Substitutions in an antibody Fv against a DsrE family protein

The target is a bacterial DsrE family protein, or possibly one domain of it. Its binding site spans two helical stretches and nearby loops, where acidic side chains lie among small nonpolar residues and exposed backbone.

Target sequence: MCANAELPPFRLSRVPKILVHMTSGPESPTRAALGFLVAKAAVEEGHEVVLFLAGDSVQLLRDSVLDSLVGLGTGSLRESYDAVVASGARIYASGMSSKARGLGEEDLDDKPVELAMPNKLVQLALESDRVLTY

Starting Fv: VH: EVQLVESGGGLIQPGGSLRLSCAASGFTFSSYVMSWVRQAPGKGLEWVSVIFLGGITNYADSVKGRFTISRDNSKNTLYLQMNSLRAEDTAVYYCARGLYAPLMGVWGQGTTVTVSS VL: DIQLTQSPSFLSASVGDRVTITCRASQGILKALAWYQQKPGKAPKLLIYAAKRLLSGVPSRFSGSGSGTEFTLTISSLQPEDFATYYCLHTSNDPTFGLGTKVEIK

HC and LC mark the binder's heavy and light chains, each numbered sequentially as shown. Nothing here is measured in a laboratory: both structures and binding effects are computed predictions. Each variant is built on the best design so far, called the reference, and compared with it.

1. Does predicted binding rise after HC L53Y? No, it falls. In CDR-H2, HC L53 rests against target E44, and the two residues share a backbone hydrogen bond. Tyrosine touches target E44 and E45 but loses that bond, and the distant salt bridge between LC K31 and target D110 also disappears. The bulky ring may shift the Fv enough to cost more than its added contact gains. The starting design remains the reference.

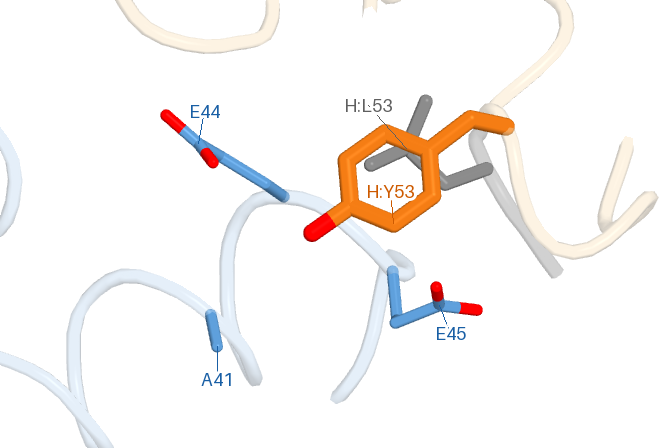
HC L53Y beside target A41, E44 and E45, with the old side chain gray, the new one orange and target residues blue. In every panel, a dashed line is a polar contact in that particular model; the text goes by what most predictions agree on, which may be fewer bonds.

2. Which word fits the HC V33R variant's predicted binding, stronger or weaker? Weaker, by a wide margin. HC V33 in CDR-H1 lies against target E44, so arginine might seem a natural charge partner. However, the variant cannot be placed reliably on the target, leaving no new contacts to interpret. Arginine is plausibly too long for the space valine fills, and valine stays.

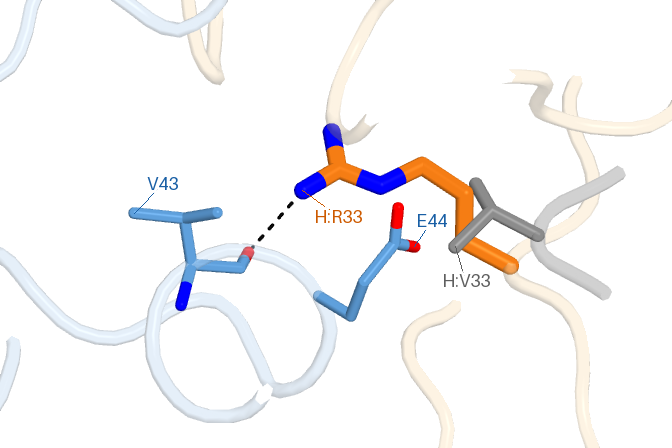
HC V33R with target V43 and E44.

3. Would LC K31Q leave the Fv binding any differently from the reference? Yes, it is predicted to bind more strongly. LC K31 in CDR-L1 forms a salt bridge with target D110 and lies against target P112. Glutamine keeps the proline contact and trades the bridge for a hydrogen bond to the target D110 backbone, which LC K52 now bonds to as well. Since LC K52 already pairs with that aspartate, a neutral amide may serve better than a second positive charge. LC K31Q is carried forward.

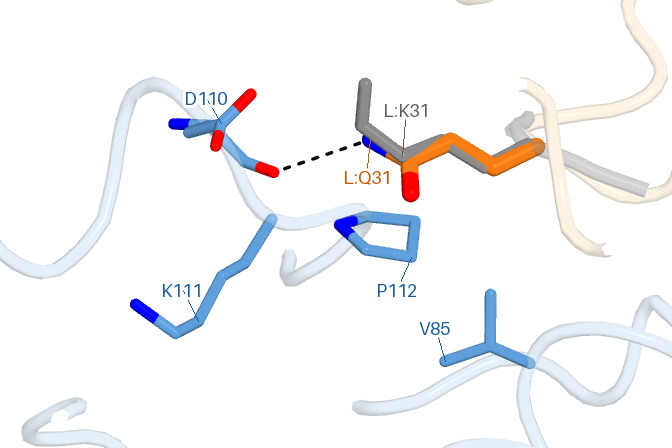
LC K31Q with target V85, D110, K111 and P112.

4. Can you tell whether HC A101V damages the interface? Yes, predicted binding suffers greatly. In the reference, HC A101 in CDR-H3 sets its methyl group against target E44. Valine adds just two carbons, yet no dependable bound arrangement emerges. This suggests a close fit with little room for a larger side chain, and alanine is retained.

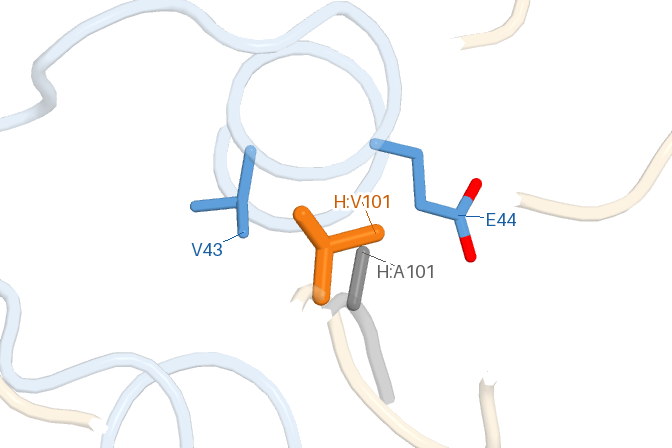
HC A101V laid onto the earlier design's pose, with target V43 and E44.

5. What does HC A101L do to affinity for the target? It reduces predicted affinity sharply. Leucine reaches target V43 as well as the E44 that alanine touches, but LC K52 loses its hydrogen bond to the target D110 backbone. The larger side chain may wedge the partners out of alignment, so touching more of the target need not mean fitting it better. The reference is unchanged.

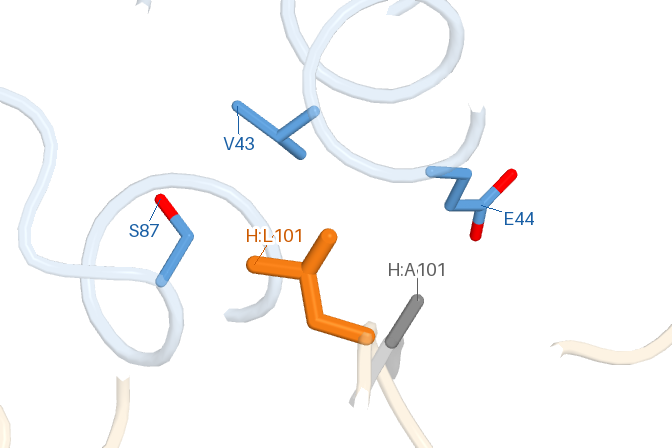
HC A101L with target V43, E44 and S87.

6. Would LC T91S hurt the binder's grip on the target? No, it is predicted to improve it. Threonine and serine at this CDR-L3 position both hydrogen-bond to the backbone of target A86. The contacts change elsewhere: HC A101 now meets target V43 and LC N93 bonds to the target G46 backbone, while HC G54 loses its backbone hydrogen bond to target E45. Removing a methyl group while keeping the hydroxyl may let the neighboring loops settle more comfortably. LC T91S joins the reference.

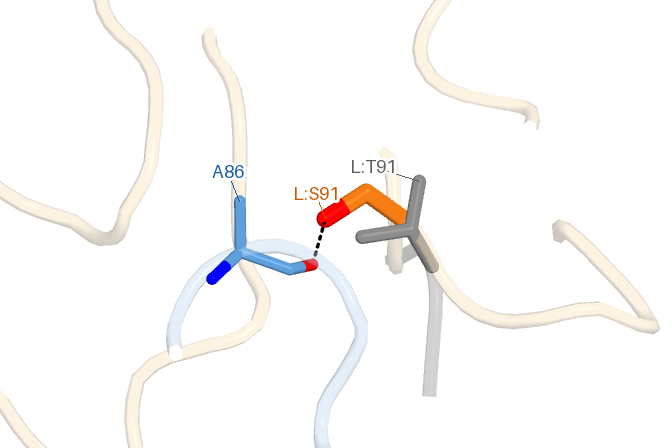
LC T91S with target A86.

7. Does predicted binding rise after LC S92G? Yes, it rises. LC S92, also in CDR-L3, only grazes target S87, and glycine makes similarly faint contact with target A86 and S87. The hydrogen bond from LC N93 to target G46 is lost, so the contacts do not explain the gain. Glycine has no side chain and permits unusual backbone angles, which might ease the loop against the end of the target helix. LC S92G is carried forward.

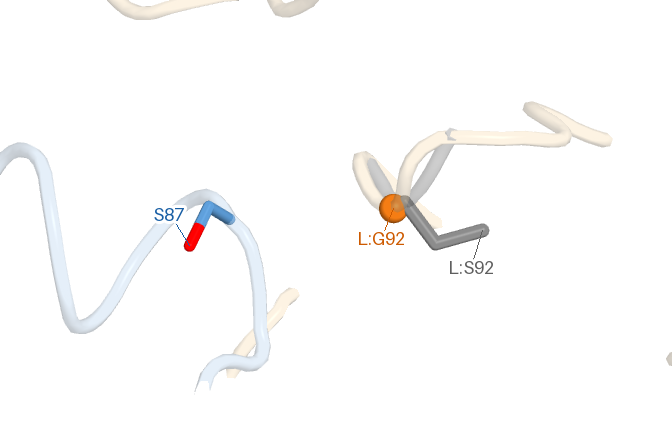
LC S92G with target S87.

8. Is the HC A101T variant's predicted binding stronger or weaker? Far weaker. Alanine now nestles against both target V43 and E44, whereas the threonine variant yields no trustworthy model of the complex. Threonine resembles valine in shape but carries a hydroxyl, and that polarity brings no rescue. Taken with the valine and leucine results, this points to size as the likely problem. Alanine stays.

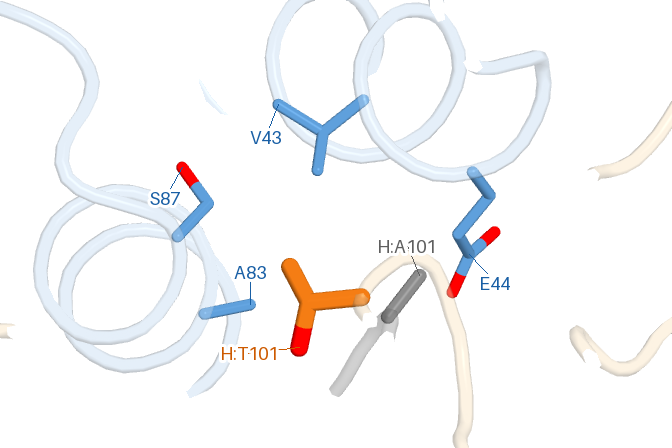
HC A101T laid onto the earlier design's pose, with target V43, E44, A83 and S87.

9. Would HC F52Y make the Fv bind any differently from the reference? No, predicted binding is essentially the same. Either ring at this CDR-H2 position lies across target E44, E45 and G46, where a helix gives way to a loop. Elsewhere, HC Y100 loses contact with target A86. The shared aromatic surface probably does the work, with no net benefit from the hydroxyl, and the reference keeps phenylalanine.

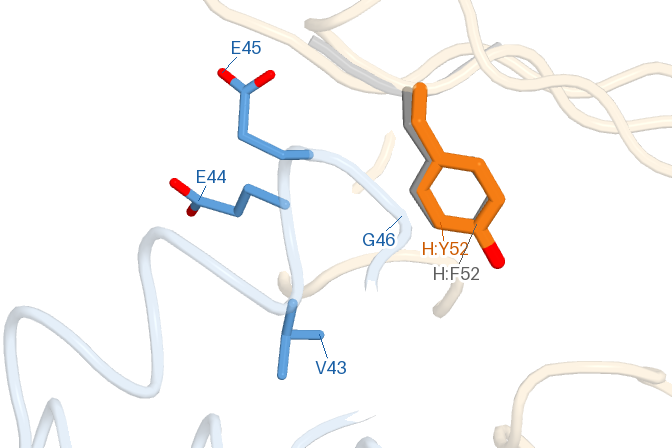
HC F52Y with target V43, E44, E45 and G46.

10. Can you say whether LC D94S damages the interface? No damage is predicted, and binding likely holds. Neither aspartate nor serine at this CDR-L3 position makes lasting contact with the target. Removing a negative charge could help against an acidic site, but this one seems too far away to matter. The substitution is not kept.

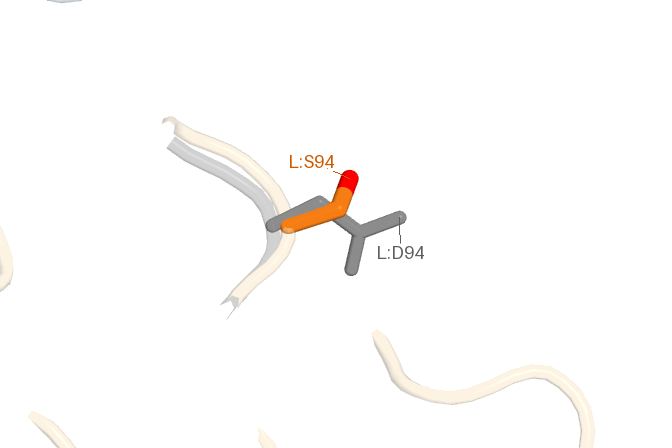
LC D94S, with no target residue near enough to be drawn.

11. What does LC N93I do to affinity? It leaves predicted affinity about where it is. LC N93 in CDR-L3 brushes target G46 and H47. Isoleucine also skims target V15, E48 and S87, but all its contacts remain slight. A hydrophobic side chain generally pays off when buried, and this one probably stays too exposed. Asparagine remains.

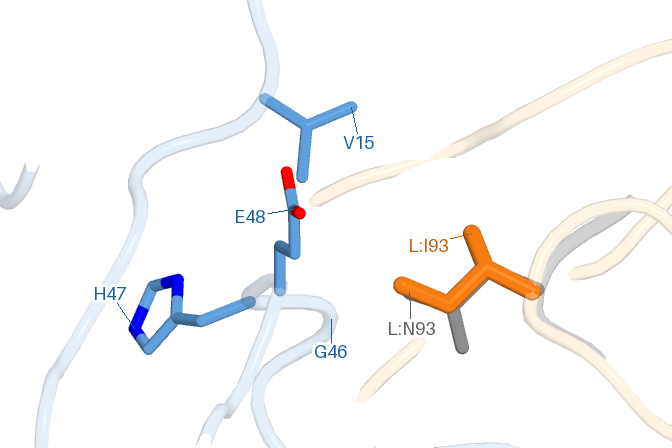
LC N93I with the old binder laid onto the new pose, beside target V15, G46, H47 and E48.

12. Would HC L53N loosen the binder's grip? No, binding is expected to hold steady. Like leucine, asparagine lies against target E44 and preserves the backbone hydrogen bond with it, although HC A101 loses touch with target V43. That a polar residue of similar size does about as well suggests hydrophobicity is not essential here. The reference keeps leucine.

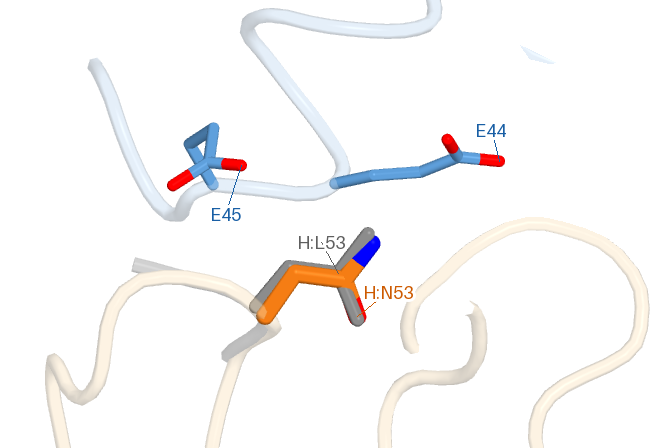
HC L53N with target E44 and E45.

13. Does predicted binding rise after HC L53I? No, it stays about flat. Isoleucine keeps leucine's contact and backbone bond with target E44 and also reaches target E45, while HC Y100 slips away from target A86. Both tolerated replacements at HC 53 preserve the backbone bond and tyrosine does not, which suggests that this bond matters more than extra side-chain contact. Leucine again stays.

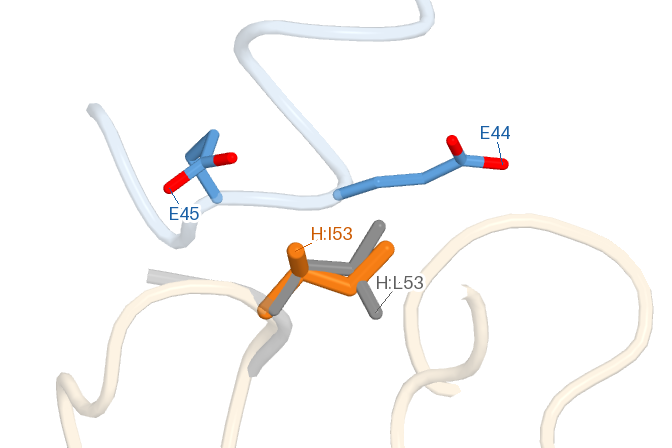
HC L53I with target E44 and E45.

14. Which describes the HC V33N variant's predicted binding, stronger or weaker? Neither, as it is about equal. Where valine simply rests on target E44, asparagine hydrogen-bonds to both its backbone and its side chain. Meanwhile, HC F52 loses contact with target E44, and HC Y100 with target D82 and A86. The new bonds may be offset by this lost packing and by the cost of stripping water from polar groups. Set beside arginine, the result suggests that compactness matters more here than polarity. Valine is retained.

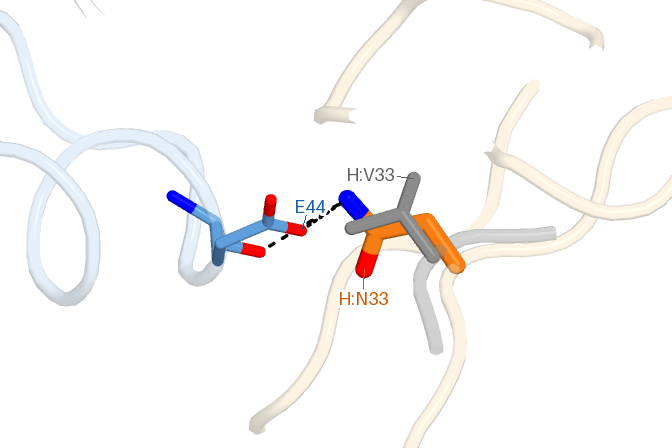
HC V33N with target E44.

The best design overall carries LC K31Q + LC T91S + LC S92G, and is predicted to bind far better than the starting Fv, with a confidently modelled interface.

Final Fv: VH: EVQLVESGGGLIQPGGSLRLSCAASGFTFSSYVMSWVRQAPGKGLEWVSVIFLGGITNYADSVKGRFTISRDNSKNTLYLQMNSLRAEDTAVYYCARGLYAPLMGVWGQGTTVTVSS VL: DIQLTQSPSFLSASVGDRVTITCRASQGILQALAWYQQKPGKAPKLLIYAAKRLLSGVPSRFSGSGSGTEFTLTISSLQPEDFATYYCLHSGNDPTFGLGTKVEIK

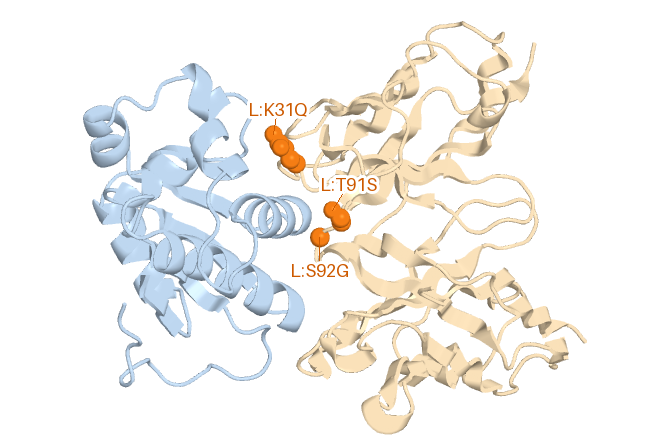
The whole final complex, with the target pale blue, the binder pale orange and the side chains that differ from the start as orange spheres.

Against this target, the predictions favor a close heavy-chain fit around target V43 to G46. That means alanine at HC 101, a compact residue such as valine or asparagine at HC 33, and a medium-sized residue at HC 53 that preserves the backbone bond to target E44. Phenylalanine and tyrosine serve about equally at HC 52. In the final model, HC Y100 lies along the target helix from E79 to A86, LC L30 covers target R90 and P112, and LC K52 and LC R53 form salt bridges with target D110 and D82 respectively, though no variant tests these four positions.

On the light chain, the predictions favor neutral glutamine at LC 31 and the small hydroxyl of serine at LC 91, bonding to the backbone of target D110 and A86 respectively, along with glycine at LC 92. The substitutions tried at LC 93 and LC 94 make little difference. The predictions argue against enlarging HC A101, putting a bulky ring at HC 53, or placing arginine at HC 33 simply because a target glutamate is nearby.